Target, a DUF1307 domain-containing protein from Breznakia: MKKTIIGLLLCLILVGCSGSSNKTVCTFSKGSDSYEITITEDREKIGHVNYTITSVDEQYKDLKEDDVKSFETLMQQQVDGKKGIEIEVDAKDDALSITFKLDIQKLDTIPDVLLNSGKSLDELKVMTVKDFKKTLENEGATCK

Starting binder, a 78-residue minibinder: SSARERVRLAMKIIQAAQEIAKEIIEELEEEKKKGGDDEEVKEALEAAKSLLNILKIAYLYLDSLLSSISAAIFGSNN

Co-folded model of the target and the binder:
Amino acid sequence: MKKTIIGLLLCLILVGCSGSSNKTVCTFSKGSDSYEITITEDREKIGHVNYTITSVDEQYKDLKEDDVKSFETLMQQQVDGKKGIEIEVDAKDDALSITFKLDIQKLDTIPDVLLNSGKSLDELKVMTVKDFKKTLENEGATCK
Amino acid sequence: SSARERVRLAMKIIQAAQEIAKEIIEELEEEKKKGGDDEEVKEALEAAKSLLNILKIAYLYLDSLLSSISAAIFGSNN
């Protein structure tokens, strides 16, 4: 009982302190889909980008964990041998999330989520966080 | 054809496959009610449900590639 109460208090404290001063988080919603883009800075340039889409729908209720992990493994295998790309899939309740974790400075190929960007790798690697944030805000994202 | 058109086509094919998988699941569930514990029916039912789960996840993955916010991250939507 005492350790459970201490654990809950620690969780509340950690939630309150989870932010980073060098992190920019942009969010956008369309219908039942939500997008979260987390951007870290490397000397004004983009360090990492985590791009998450989350969809909430009854059809995702009770997805088997083995199937979620099988799909995640298949997608990760498609990027094996490519630098700076990780893919995660998570299912909880009726929410399905897919996260693309991009280490921009390590990229040696254009990730699938950026296929229609029109930017080269060299252009991506010199883009500033300030300009990236502004672009997202102009498209309707809320950034903090 | 552009990559976006190919992704949209793949999504339509996946939606059709989802509907076929749902129909197969319904038929197998009816057979299970009639036949009880037939191992082939039970294995086929589990495989069909797993296929449907994979198709649902694949649909969202492909849809994430088409999102306007994804295109806006790195340039205009082409």

The site is a largely nonpolar surface formed by the target's strands, helices and loops. The binder's second helix lays Ile57, Leu60 and Tyr61 against target residues that include Phe71, Leu96 and Ile98, and forms hydrogen bonds to the target's Gln59 and Asp67. Its third helix brings Ile69, Ile73 and Phe74 to the target's Phe28, Leu114, Phe132 and Leu136.

All structures and changes in binding described here are predictions, not measurements. Each variant is made from, and compared with, the best design so far, called the template.

## Isoleucine 54 to methionine

Ile54, in the binder's second helix, rests against the target's Asp67 and Phe71. The predicted interaction is essentially unaffected by methionine, and the template stays. Met54 keeps Phe71 and trades Asp67 for the target's Ser70, apparently an even exchange.

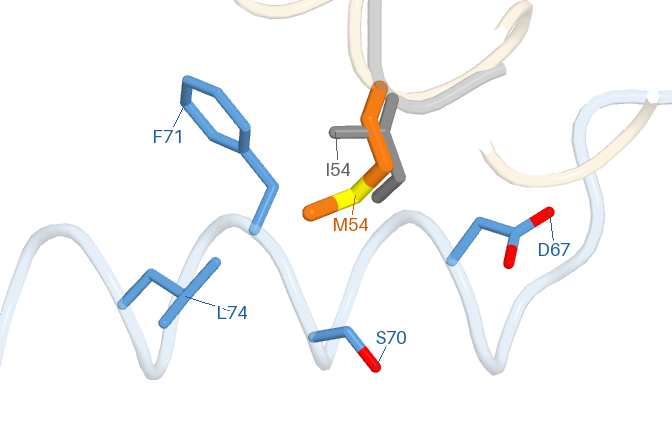
Isoleucine 54 to methionine, with the old side chain gray, the new one orange, and the target's Asp67, Ser70, Phe71 and Leu74 blue. In every panel, a dashed line is a polar contact in that particular model; only those that persist from model to model count as bonds in the text.

## Serine 68 to proline

Ser68 begins the binder's third helix and has no lasting contact with the target. Proline makes predicted binding stronger, and this variant becomes the template. Pro68 meets the target's Phe28 and Tyr35. Its ring suits aromatic neighbors, and its restricted backbone may also steady the start of the helix.

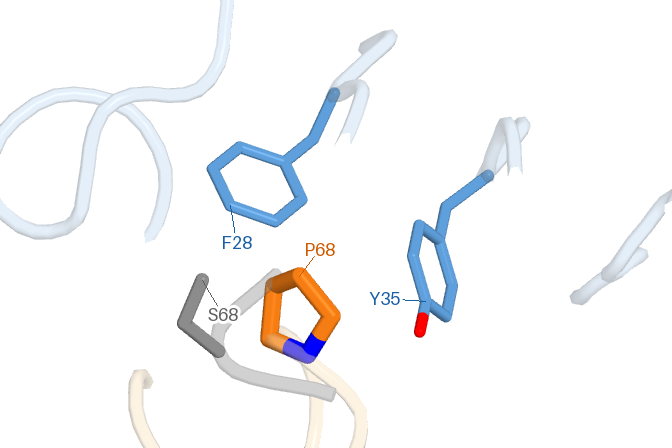
Serine 68 to proline beside the target's Phe28 and Tyr35, with the old binder superimposed on the new pose.

## Proline 68 to alanine

Alanine now replaces the binder proline that lies against the target's Phe28 and Tyr35. The substitution compromises predicted affinity, so proline stays. Ala68, like serine, fails to engage the target, which suggests that the benefit comes from proline's ring or rigidity and not simply from losing a hydroxyl.

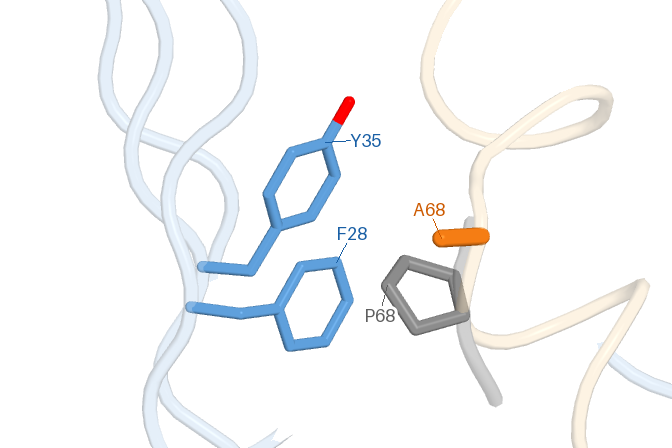
Proline 68 to alanine, with the target's Phe28 and Tyr35.

## Aspartate 63 to lysine

Asp63, late in the binder's second helix, sits close to another negative charge, the target's Asp33. After the change to lysine, computed affinity is higher, and the variant becomes the template. Lys63 forms a salt bridge with Asp33 and leans on the target's Ile53. Turning repulsion into attraction is the likely cause, although third-helix contacts also shift, with the binder's Pro68 leaving the target's Phe28.

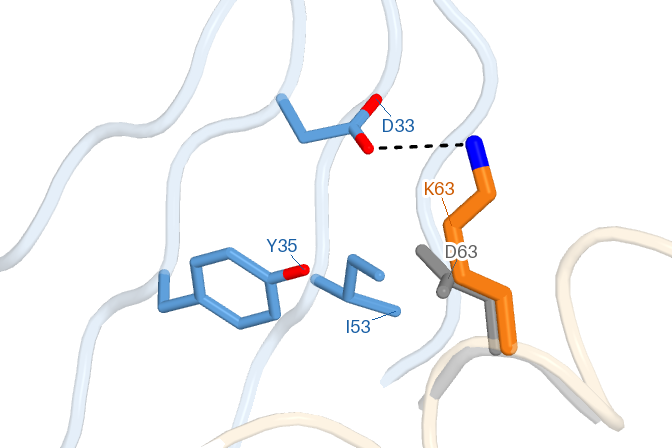
Aspartate 63 to lysine, with the target's Asp33, Tyr35 and Ile53.

## Isoleucine 69 to leucine

Ile69, in the binder's third helix, touches the target's Phe28, Tyr35 and Ile37. Leucine yields a binder predicted to be about equivalent to the template, and is not kept. Leu69 retains Ile37 but otherwise turns to the target's Tyr51, Val113, Leu114 and Phe132. This broad nonpolar patch seems to accept either branching pattern.

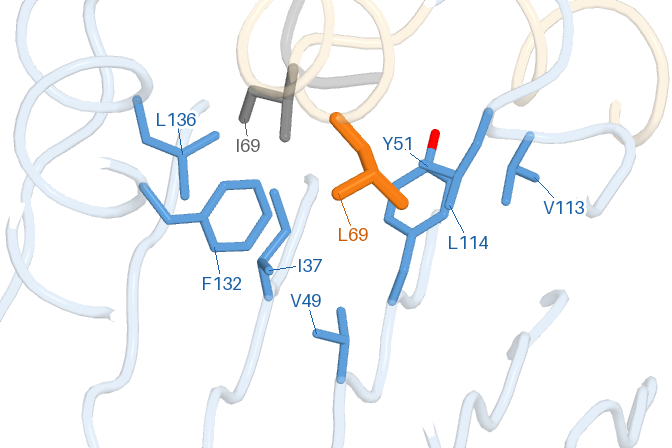
Isoleucine 69 to leucine, with target residues including Ile37, Tyr51, Val113, Leu114 and Phe132.

## Isoleucine 57 to phenylalanine

Ile57, midway along the binder's second helix, nestles among the target's Val68, Phe71 and Leu96. With phenylalanine the modelled interaction suffers, and isoleucine stays. Phe57 keeps those partners and adds the target's Leu63 and Asp67, but the binder's Ala58 and Tyr61 lose touch with Phe71. The rigid ring may be too bulky to seat well here.

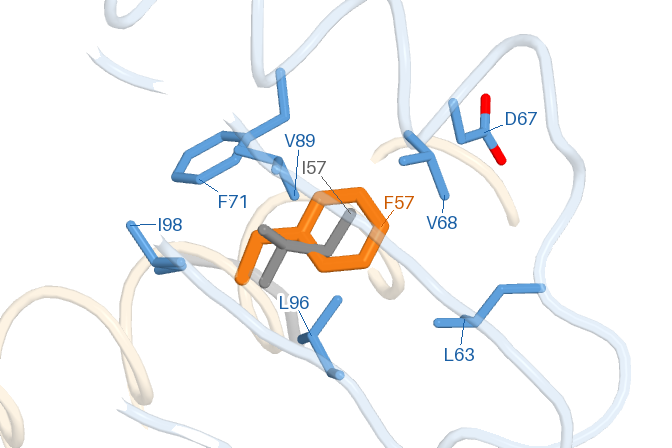
Isoleucine 57 to phenylalanine, with target residues including Leu63, Asp67, Val68, Phe71 and Leu96.

## Positions 50, 56 and 61

This variant changes serine 50 to threonine, lysine 56 to arginine and tyrosine 61 to histidine, all in the binder's second helix. Ser50 hydrogen-bonds to the target's Asp67 and Lys56 to the backbone of its Gln59, while Tyr61 lies against its Phe71, Met75 and Phe100. Together the substitutions make predicted binding weaker, and none is kept.

Thr50 touches Asp67 without the hydrogen bond, Arg56 still bonds to Gln59, and His61 keeps tyrosine's partners. The lost bond or the smaller, more polar ring in nonpolar surroundings could be responsible, but their effects cannot be separated.

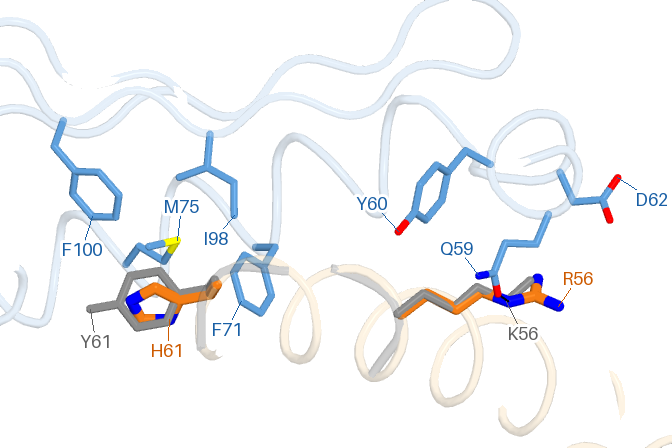
Tyrosine 61 to histidine and lysine 56 to arginine, with target residues including Gln59, Phe71, Met75 and Phe100.

## Lysine 63 to arginine

The binder's Lys63 pairs with the target's Asp33 and touches its Ile53. The arginine substitution largely spares predicted affinity, and lysine remains. Arg63 preserves the salt bridge and swaps the Ile53 contact for a hydrogen bond to the target's Ser55. The positive charge appears to matter more than the group carrying it.

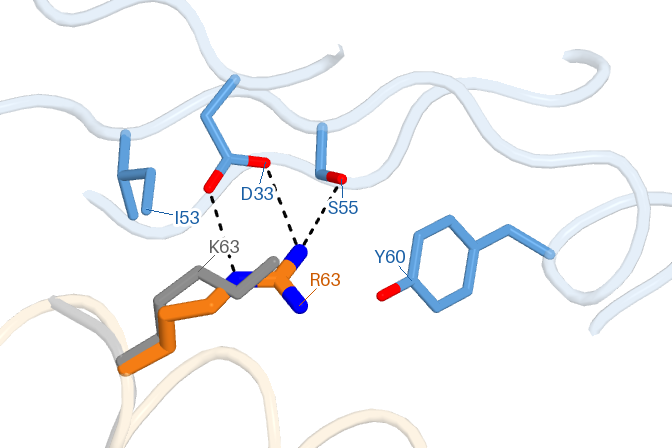
Lysine 63 to arginine, with the target's Asp33, Ile53, Ser55 and Tyr60.

## Positions 3, 61 and 72

The substitutions are alanine 3 to proline, tyrosine 61 to phenylalanine and alanine 72 to valine. Ala3, in the binder's first helix, has no regular target partner. Tyr61 touches the target's Phe71, Met75 and Phe100, and Ala72, in the third helix, its Glu139. After these changes, predicted affinity is higher, and all three enter the template.

Pro3 only grazes the target's Leu115. Phe61 keeps tyrosine's partners and adds the target's Ile98, Val113 and Leu114, while Val72 moves to its Phe132, Thr135 and Leu136. Better nonpolar packing plausibly outweighs a lost hydrogen bond from the binder's Ser70 to the target's Val113 backbone, though no single substitution can be credited.

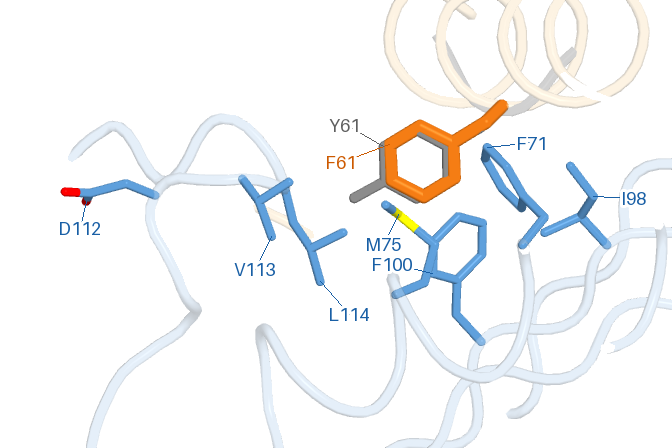
Tyrosine 61 to phenylalanine, with target residues including Phe71, Met75, Ile98, Phe100, Val113 and Leu114.

## Glutamine 18 to lysine

Gln18, in the binder's first helix, just brushes the target's Gln59. Lysine yields a binder computed to be on a par with the template, which stands. Lys18 gains a hydrogen bond to Gln59, but such a bond at the rim probably offers little over bonding to water.

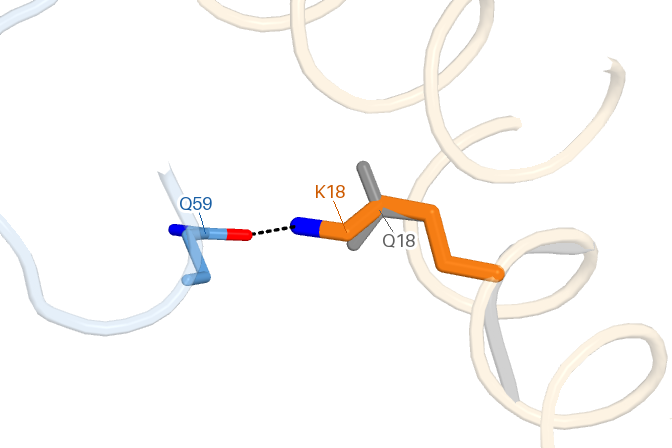
Glutamine 18 to lysine, with the target's Gln59.

## Isoleucine 57 to tyrosine

Tyrosine replaces the binder's Ile57 among the target's Val68, Phe71 and Leu96. The predicted interaction suffers severely, and the variant is dropped. Tyr57 also reaches the target's Leu63 and Asp67, while the binder's Ile54 and Ala58 both leave Phe71. As with phenylalanine, the ring probably fits poorly, and a hydroxyl in this mostly nonpolar pocket may add to the cost.

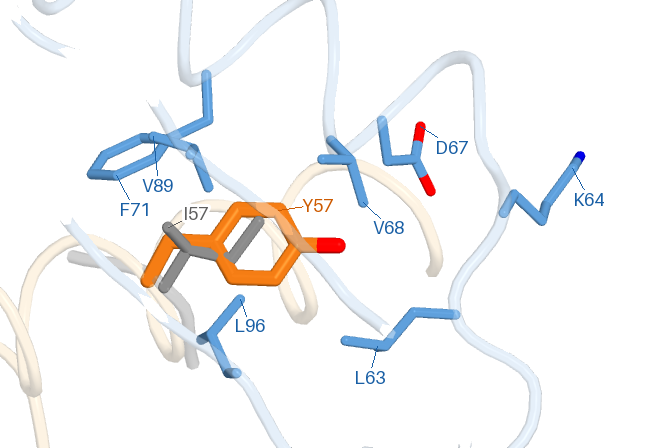
Isoleucine 57 to tyrosine, with target residues including Leu63, Asp67, Val68, Phe71 and Leu96.

## Isoleucine 57 to methionine

The binder's Ile57, again starting against the target's Val68, Phe71 and Leu96, becomes methionine. This makes predicted binding scarcely different, so isoleucine stays. Met57 touches the same target residues as the aromatic rings do, without their penalty. Shape seems to be the distinction, since a flexible chain can adapt where a ring cannot.

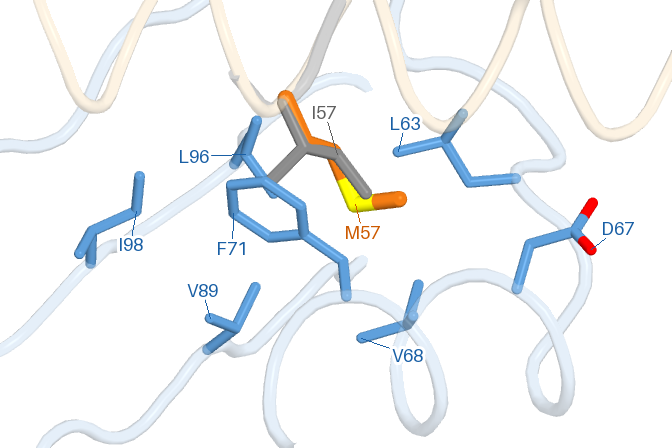
Isoleucine 57 to methionine, with target residues including Leu63, Asp67, Val68, Phe71 and Leu96.

## Positions 8, 57 and 76

This variant combines arginine 8 to glutamate, isoleucine 57 to methionine and serine 76 to methionine. In the binder, first-helix Arg8 has no stable target contact, Ile57 occupies the pocket beside the target's Phe71, and Ser76, in the terminal loop, skims the target's Ser117. The combination leaves predicted affinity roughly intact and is not adopted.

Glu8 stays off the target, Met57 extends to its Leu63 and Asp67, and Met76 meets its Leu115. The binder's Ala58 and Phe61 lose Phe71, so such losses alone are unlikely to explain the aromatic penalty at position 57.

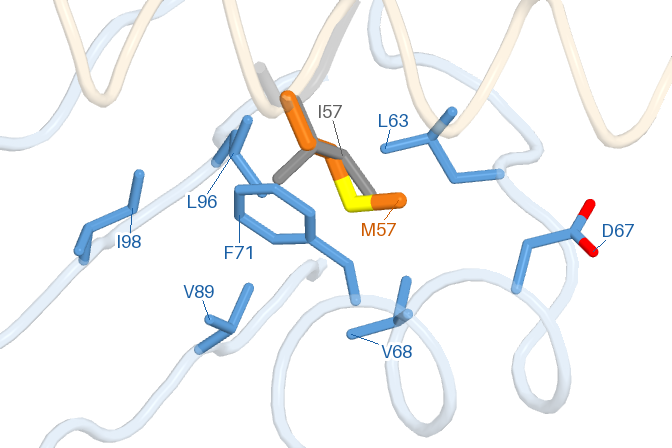
Isoleucine 57 to methionine in the combined variant, with target residues including Leu63, Val68, Phe71 and Leu96.

## Serine 76 to methionine

The binder's Ser76, in faint contact with the target's Ser117, now changes alone. After the substitution, computed affinity is much the same, and serine remains. Met76 again finds the target's Leu115, but a contact from the chain's end may be too mobile to contribute much.

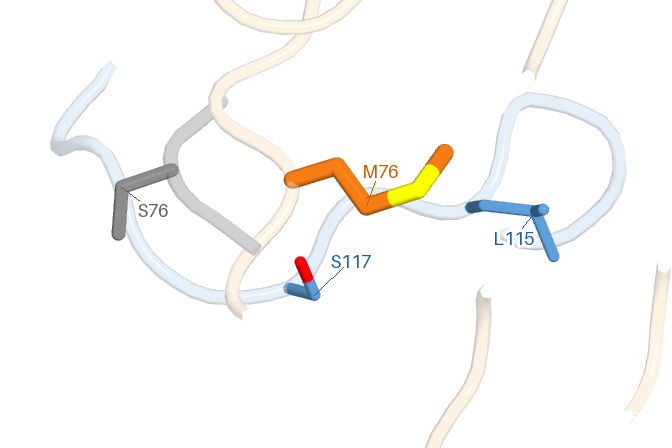
Serine 76 to methionine, with the target's Leu115 and Ser117.

## Positions 25, 57 and 76

Isoleucine 25 to valine joins isoleucine 57 to methionine and serine 76 to methionine. Ile25, in the binder's first helix, lies off the interface, Ile57 sits by the target's Phe71, and Ser76 is near its Ser117. The set yields a binder predicted to be comparable to the template, which is retained. Val25 finds no target partner and both methionines repeat their earlier contacts, consistent with their neutral effects alone.

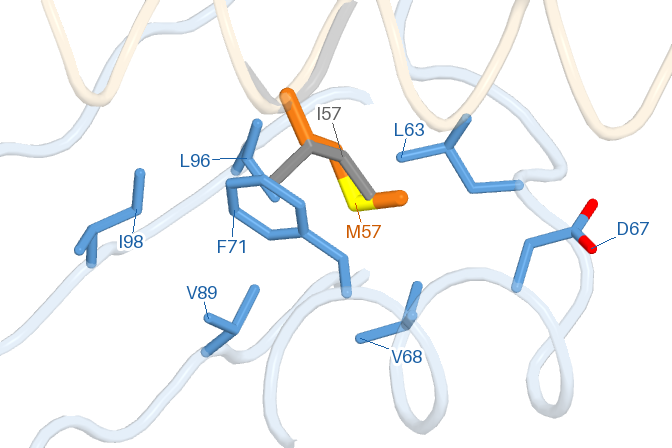
Isoleucine 57 to methionine in this combination, with target residues including Leu63, Val68, Phe71 and Leu96.

## Serine 70 to glycine

Ser70, in the binder's third helix, rests on the target's Tyr51. The modelled interaction is little affected by glycine, and serine stays. Gly70 hardly reaches Tyr51, while the binder's Leu65 picks up the target's Phe100 and Ile69 its Tyr35. Either the serine contributes little or its neighbors compensate.

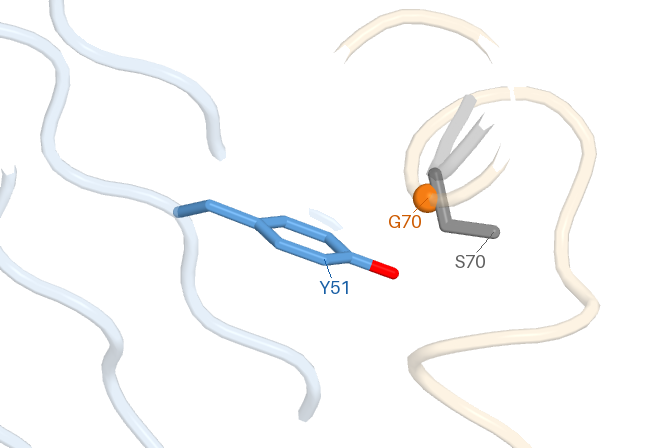
Serine 70 to glycine, with the target's Tyr51.

## What the target wants

The best design carries Pro3, Phe61, Lys63, Pro68 and Val72. Its modelled interface is confident, and it is predicted to bind far better than the starting binder.

Final sequence: SSPRERVRLAMKIIQAAQEIAKEIIEELEEEKKKGGDDEEVKEALEAAKSLLNILKIAYLFLKSLLSPISAVIFGSNN

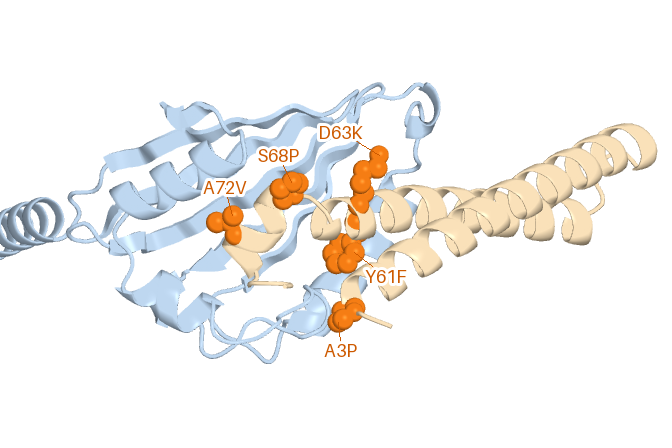
The final complex, with the target pale blue, the binder pale orange, and side chains that differ from the start as orange spheres.

The predictions favor a nonpolar core built on binder positions 57, 60, 61, 69, 73 and 74, although 60, 73 and 74 are never varied. Position 57 suits isoleucine or methionine, and position 69 isoleucine or leucine. Phe61 and Val72 are favored as part of a group with Pro3. Position 63 calls for lysine or arginine opposite the target's Asp33. Position 68 prefers proline, which in the final model touches the target's Glu139 instead of the aromatic rings, so its backbone effect may be what counts. Binder residues Ser50, Asn53 and Lys56 supply flanking hydrogen bonds to the target's Asp67 and Gln59.

The predictions argue against aromatic rings at 57, aspartate at 63, serine or alanine at 68, and the combination of Thr50, Arg56 and His61. Added rim contacts from positions 18 and 76 bring no clear predicted gain.